# Substitutions in a nanobody against a Helicobacter MORN repeat protein

The target was a MORN repeat variant from Helicobacter, possibly one domain of a larger protein. Its site spread across a face of strands, the adjoining loops and part of a helix.

Target sequence: MGKITFKNSDEKGYEAIMKGYYESGKLKTEMTVKNDCLDGIAKEYYESGKLKMEGSYKDCGRDGVMKIYYESGNVKNELTASEDGQYDDKFYTEDGNLLGVVRYNGKAIESVKCAKKKLNDKEAKEIREKFIQLKLRQQDDEHDFIKKHCK

Starting nanobody: QVQLQESGGGLVQAGGSLRLSCAASGNIFRIYYSGWYRQAPGKEREFVAGILGDGSLFYADSVKGRFTISRDNAKNTVYLQMNSLKPEDTAVYYCAVLAEDLGGDLKTKMYWGQGTQVTVSS

Modelled complex:
């Protein structure tokens, strides 16, 4: 059973506090939207109670490091925000091996690089374009994509 | 820019059904959450149903078992099937989508539709 609460302040903006729960009653997700912006700490949990995702947002943008975890507790993705709208999304195996890195640059996906496989310019361009299409189609299998193309 | 368009509202007799649609247009990079909210005159906007990017579904207690949220990712459209409608379901229904804009600053924003009126007569 999920619960999402909404607070509204029509003329001066609003704050929506969103908490979702598993059918067991355990917390699944929490985040805050303030004046249309994701703001503050966002967290997601496995039903076991282990942390699945944690990130911080300011002014709709990622602020600092965001981490996604396997249920084992090992890092699955590490997103590090850096200079002026750039960030890297690092993809790991459950054993801790880097698979690849997707770099974002303010506008869009700048590059996709594999950790143990050197891509020529044509391959890199093709993989980047396919990854963009994956995201545009709302297909939530980015990790499987990187694993497939970077193995 | 991302824009949301609701449709499917209208006047219906108690016990009837309506299907709301919310089509998202623009360069949507990723949808993290889609939801339906409603606001009756003189009341605060309240949550009705939601769907997370991973497919997890959430319902307000007042609509559970009667309403079904679903989505079509190929069309960037979220639906609300409303069955067994009651006069107390009368409200303006708003869709909301939490998403990243592919052509923007990679910011994560909540986008809102303009609302569609649902009126359930006794």
């Amino acid at each position: 059973m999920g619960k999402i609460t909404f607070k509204n302040s029509d003329e001066k903006g609003y704050e929506a506090i969103m908490k979702g729960y598993y059918e067991s009653g355990k917390l699944k997700t929490e985040m805050t939207v303030k004046n249309d912006c994701l703001d503050g700490i966002a967290k997601e949990y496995y039903e076991s109670g282990k942390l699945k995702m944690e990130g911080s947002y300011k002014d709709c943008g990622r602020d600092g490091v965001m981490k996604i975890y396997y249920e084992s507790g090992n890092v699955k993705n590490e997103l590090t925000a850096s200079e002026d709208g750039q960030y890297d999304d690092k993809f790991y195996t459950e054993d801790g091996n880097l698979l690849g890195v997707v770099r974002y640059n303010g506008k869009a996906i700048e590059s996709v690089k594999c950790a143990k496989k050197k891509l020529n310019d044509k391959e890199a361009k093709e993989i980047r374009e396919k990854f963009i299409q994956l995201k545009l189609r709302q297909q939530d299998d980015e990790h499987d994509f990187i694993k497939k193309h970077c193995k | 820019q991302v824009q949301l368009q609701e449709s499917g509202g209208g006047l219906v007799q108690a016990g009837g059904s309506l299907r709301l649609s919310c089509a998202a247009s623009g360069n949507i990079f990723r949808i993290y959450y889609s939801g339906w909210y409603r606001q009756a005159p003189g009341k605060e906007r309240e949550f009705v149903a939601g769907i997370l990017g991973d497919g997890s579904l959430f319902y307000a207690d007042s609509v559970k078992g009667r309403f079904t949220i679903s989505r079509d990712n190929a069309k960037n459209t979220v639906y609300l099937q409303m069955n067994s409608l009651k006069p107390e379901d009368t409200a303006v229904y708003y869709c909301a989508v939490l998403a990243e804009d592919l052509g923007g600053d990679l910011k994560t924003k909540m986008y809102w539709g303009q609302g569609t009126q649902v009126t359930v007569s006794s």

Every structure here was computed, and every effect reflects a model's assessment of the interface rather than a measurement. Numbering runs sequentially along each chain, without an antibody scheme. Each round altered the template, meaning the best design so far.

## Round 1: I28D

We begin with I28D in CDR1, whose predicted effect was neutral. Isoleucine had only grazed the target's K135, L136 and Q138. Aspartate formed a salt bridge with target K107, but neighboring CDR1 contacts were lost, perhaps cancelling the gain. The template stood.

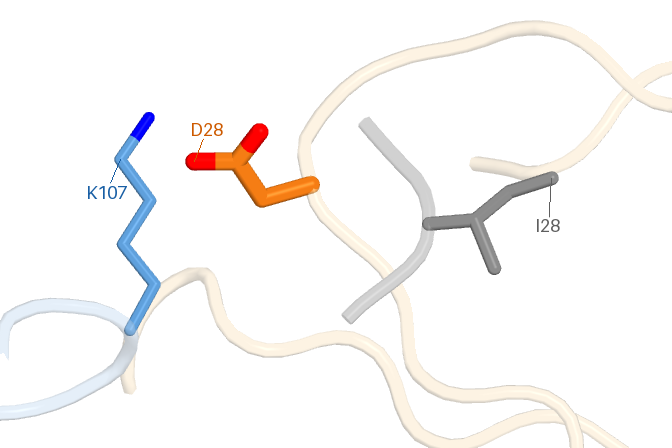
I28D beside target K107, with the old binder overlaid on the new pose, the old side chain gray, the new one orange and target residues blue. Each close-up shows one of several predicted models, with close polar atoms joined by dashes; the discussion ignores those that don't recur across predictions.

## Round 2: L102P

With L102P in CDR3, the nanobody was predicted to bind more tightly, and this became the template. Leucine had packed against target L136, whereas proline merely brushed target K107 and A108. The binder's N27 and F29 now reached L136, so proline may have made room for CDR1 while stiffening its own loop.

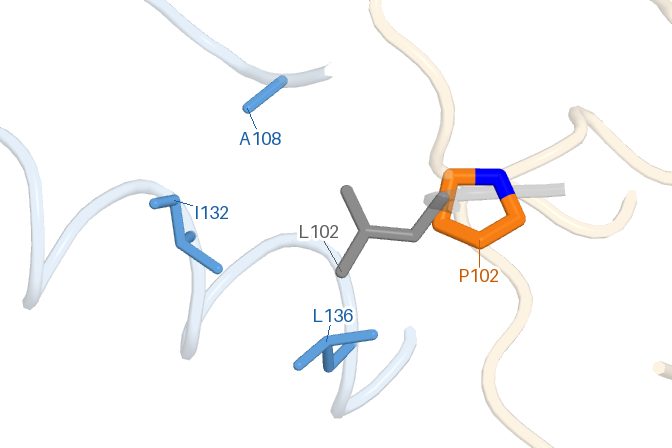
L102P with target A108, I132 and L136.

## Round 3: I28D+F58L

Pairing I28D with F58L in CDR2 left predicted binding about level, and neither was kept. Aspartate again paired with target K107, while leucine lay against target G2, K3 and I4, where phenylalanine had met M1, G2 and G20. The pose shifted and binder F29 lost packing, suggesting another even trade.

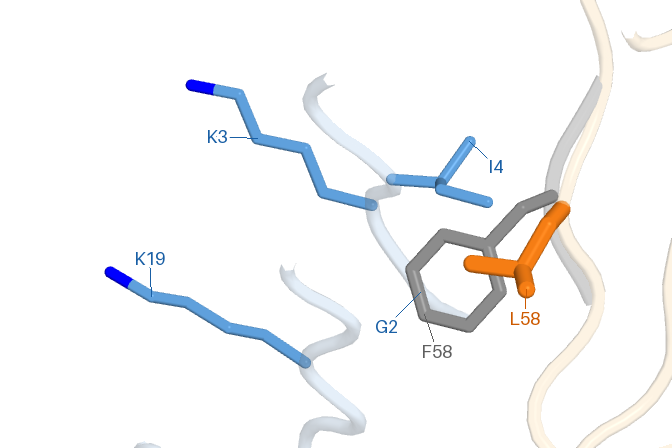
F58L with target G2, K3, I4 and K19, the old binder overlaid on the new pose.

## Round 4: Y32G+Y33W

The predicted effect of Y32G+Y33W in CDR1 was negative. Glycine gave up tyrosine's hydrogen bond to target R62, while tryptophan kept target M18 and added I4. The extra packing may not have covered the loss, though neither substitution was tested alone.

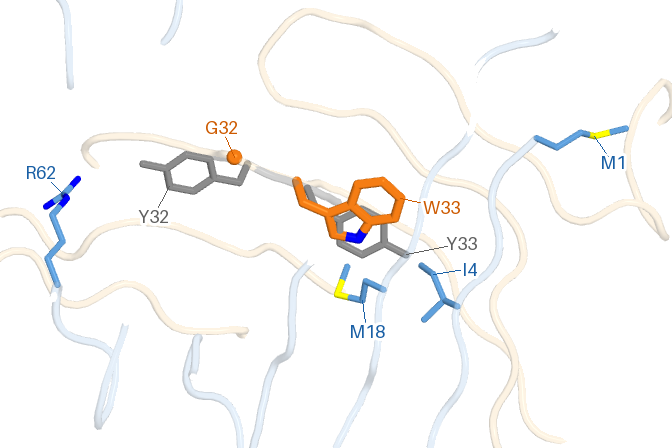
Y32G+Y33W with target M1, I4, M18 and R62.

## Round 5: F29G

F29G, also in CDR1, was predicted to bind more weakly. The ring had rested against the target's I109, K135 and L136, with a backbone hydrogen bond to Q138. Glycine scarcely reached target K107, and the pose moved, suggesting that the ring had anchored the loop.

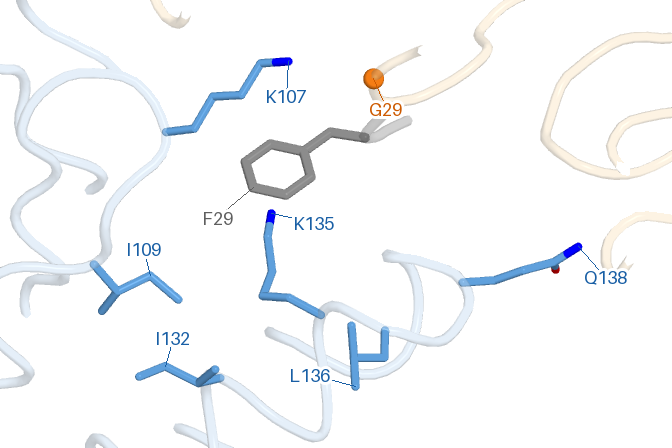
F29G with target K107, I109, I132, K135, L136 and Q138.

## Round 6: F29Y+M110F

For F29Y with M110F in CDR3, the predicted effect was strongly negative. Phenylalanine at 110 preserved methionine's contacts with target M18, V33 and D36. Tyrosine, however, left the I109 patch for target K107 as the pose shifted. Its hydroxyl may have suited that greasy patch poorly, but the pair cannot be separated.

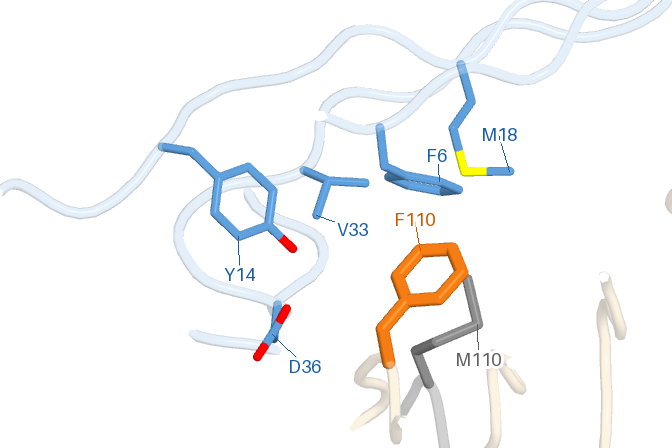
M110F with target F6, Y14, M18, V33 and D36.

## Round 7: I31V

Shortening a CDR1 side chain with I31V made no appreciable predicted difference, so the template stayed. Isoleucine's packing and backbone hydrogen bond with target Q138 dwindled to a light touch, implying that they had contributed little.

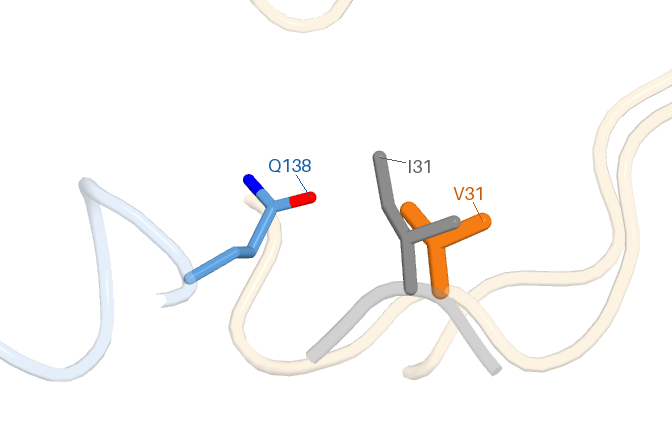
I31V with target Q138.

## Round 8: D105G

D105G in CDR3 had a positive predicted effect and joined the template. Aspartate had hardly engaged target Y87 and G106. Glycine made a backbone-to-backbone hydrogen bond with G106, and binder K107 regained a bond to the backbone of target D59. Glycine's flexibility plausibly let the loop settle closer.

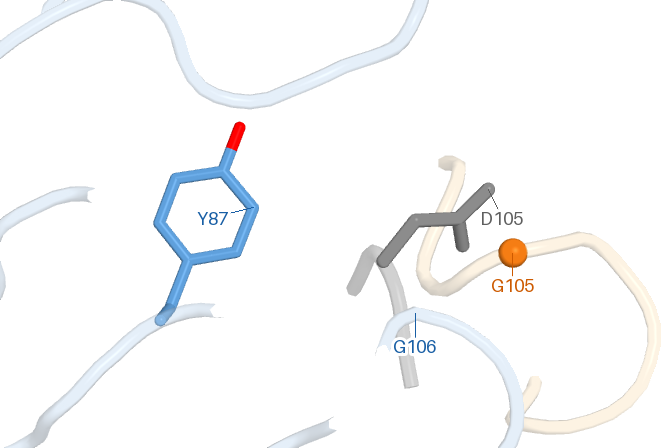
D105G with target Y87 and G106.

## Round 9: I28Y

Back in CDR1, I28Y was predicted to bind about as well as the template and was not adopted. Both side chains packed against target Q138, while binder N76 lost its hydrogen bond there. The larger ring apparently offered no advantage.

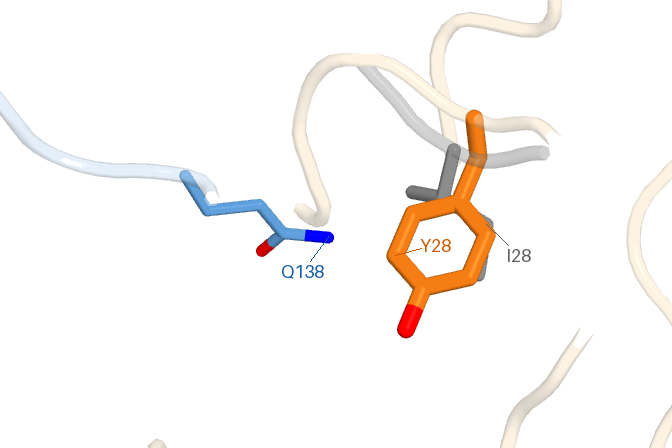
I28Y with target Q138.

## Round 10: F29M

F29M was predicted to bind far more weakly. Methionine found no stable contact where the CDR1 ring had met target I109, K135 and L136, and distant packing by binder F47 and F58 also thinned. Hydrophobicity alone seemed insufficient without phenylalanine's flat, rigid shape.

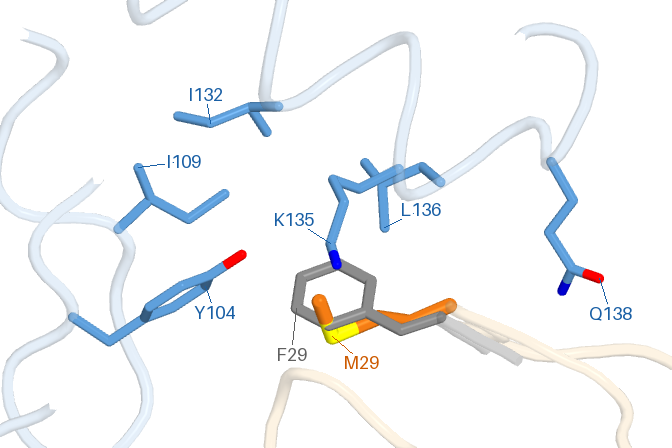
F29M with target Y104, I109, I132, K135, L136 and Q138.

## Round 11: F29H+L98K

Combining F29H with L98K in CDR3 had a strongly negative predicted effect. No reliable pose emerged, so the new contacts were unknown. Leucine had sat against target M31, V33 and L38, an unpromising place for a charge, and histidine made the CDR1 ring more polar. Either could have been responsible.

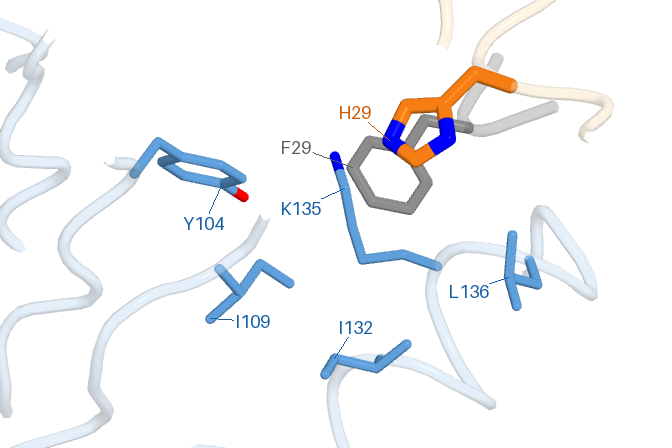
F29H with target Y104, I109, I132, K135 and L136, the variant overlaid on the earlier pose.

## Round 12: K107F

Much weaker binding was predicted for K107F in CDR3. Phenylalanine kept lysine's packing on target C60 and added G61, but could not hydrogen-bond to the backbone of D59. That loop may prefer a flexible, polar partner, although round 2 had lost the same bond and still improved.

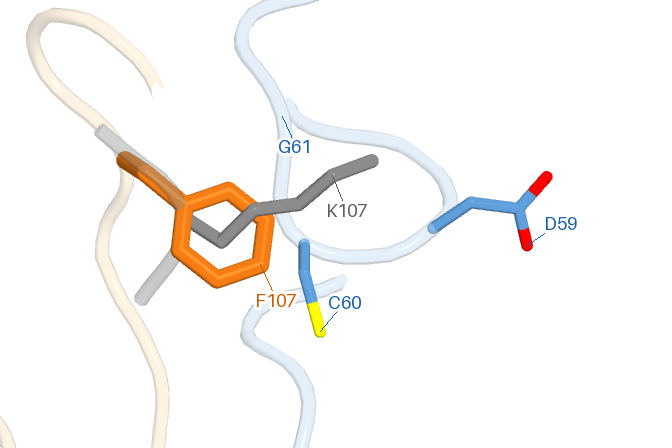
K107F with target D59, C60 and G61.

## Round 13: R30G

The predicted effect of R30G in CDR1 was sharply negative. Arginine's salt bridge with target E44 vanished, and glycine held no lasting contact. The pose shifted and the binder's N27 and F29 lost packing, so arginine probably helped position the loop.

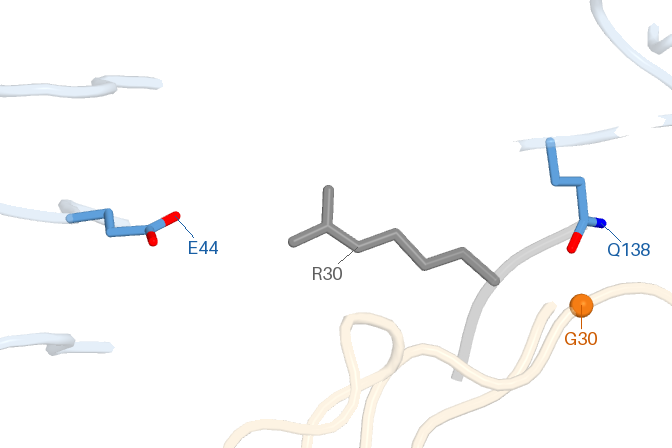
R30G with target E44 and Q138.

## Round 14: L57Y

In CDR2, L57Y left predicted binding essentially unchanged and was set aside. Both residues bonded to target G2 backbone to backbone, an interaction that asks little of the side chain.

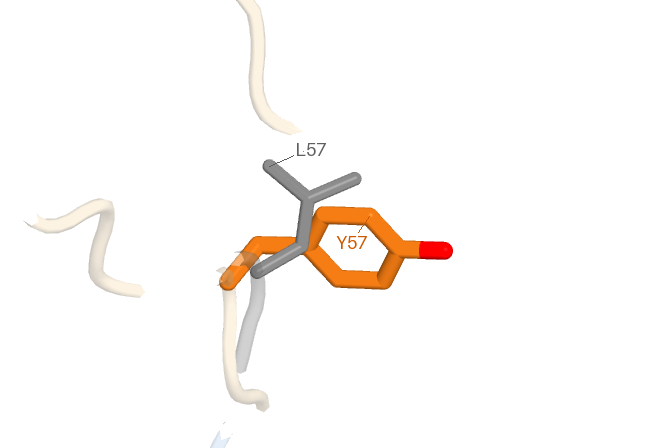
L57Y, with no target residue close enough to be drawn.

## Round 15: E100L

E100L in CDR3 was predicted to bind much more weakly. Glutamate had formed a salt bridge with target R62, which leucine only skimmed. New bonds from binder D54 and S56 to target K28 did not compensate, suggesting that the charge pair mattered.

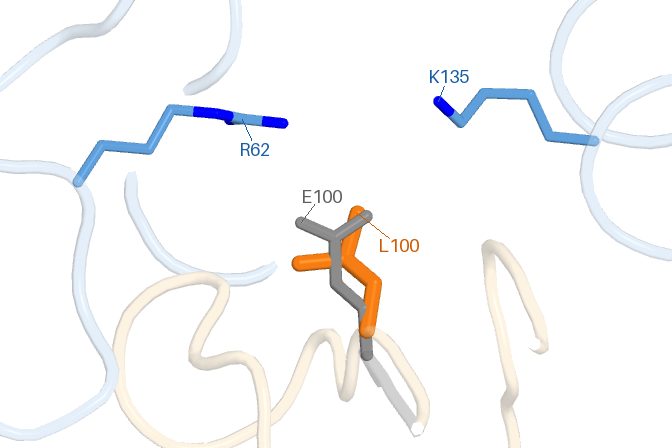
E100L with target R62 and K135.

## Round 16: I28D

On the current template, I28D had a strongly negative predicted effect. Isoleucine's packing on target Q138 gave way to a backbone hydrogen bond with target K107, without the earlier salt bridge. The binder's N27 and F29 also lost packing. A substitution tolerated in round 1 thus appeared to depend on its surroundings.

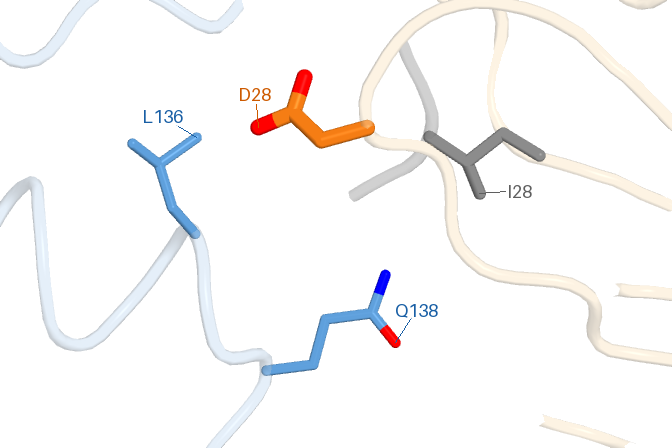
I28D with target L136 and Q138.

## Round 17: S56T+T108V

S56T in CDR2 with T108V in CDR3 was predicted to bind more tightly, and both entered the template. Residue 56 moved from target G20 to M1. Valine retained threonine's backbone bonds to target L38 and C60, and its nonpolar side chain may have packed better against L38. The binder's framework E44 and R45 also gained contacts with target N8 and F6, respectively. Neither substitution could be credited alone.

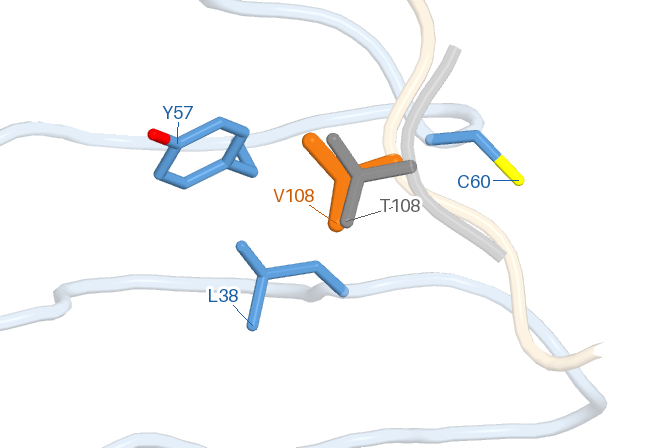
T108V with target L38, Y57 and C60.

## Round 18: R30I+F58Y

For R30I in CDR1 with F58Y in CDR2, the predicted effect was heavily negative. Isoleucine lost the salt bridge with target E44. Tyrosine left target K3, I4 and M18 for M1, G20 and Y21, hydrogen-bonding to Y21's backbone. The pose shifted and binder F29 lost packing, echoing R30G, though tyrosine's share remained unknown.

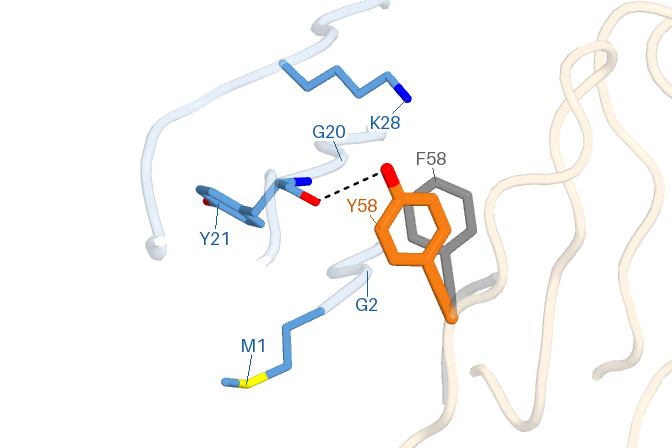
F58Y with target M1, G2, G20, Y21 and K28, the old binder overlaid on the new pose.

## The final design

The best design came from round 17 and carried S56T+L102P+D105G+T108V. It was predicted to bind far more tightly than the start, with a confidently modelled interface.

Final sequence: QVQLQESGGGLVQAGGSLRLSCAASGNIFRIYYSGWYRQAPGKEREFVAGILGDGTLFYADSVKGRFTISRDNAKNTVYLQMNSLKPEDTAVYYCAVLAEDPGGGLKVKMYWGQGTQVTVSS

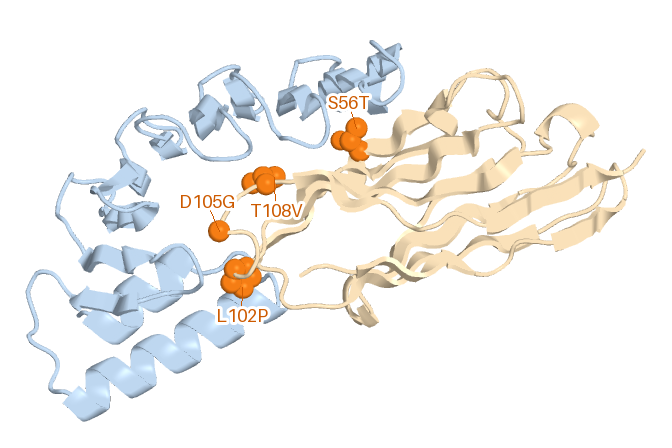
The final complex, with the target pale blue, the binder pale orange and side chains differing from the start as orange spheres.

## What this target wants

In CDR1, the predictions favored phenylalanine at 29 against target Y104, I109, K135 and L136. They also favored complementary charges, with binder R30 facing target E44 and binder E100 facing target R62.

Along the strands, the modelled interface used the binder's aromatic Y33, Y37, F47 and F58 over target I4, F6 and M18, and its nonpolar L98 and M110 around target V33. In CDR3, the predictions favored proline at 102, glycine at 105 and lysine at 107, with backbone bonds from 105, 108 and 110 to the target's loops. Valine at 108 and threonine at 56 were supported only as a pair.

Positions 31 and 57 tolerated the substitutions tried. The predictions argued against replacing F29, removing the charges at 30 or 100, putting phenylalanine at 107, or adding aspartate at 28 once CDR3 carried both its new proline and glycine.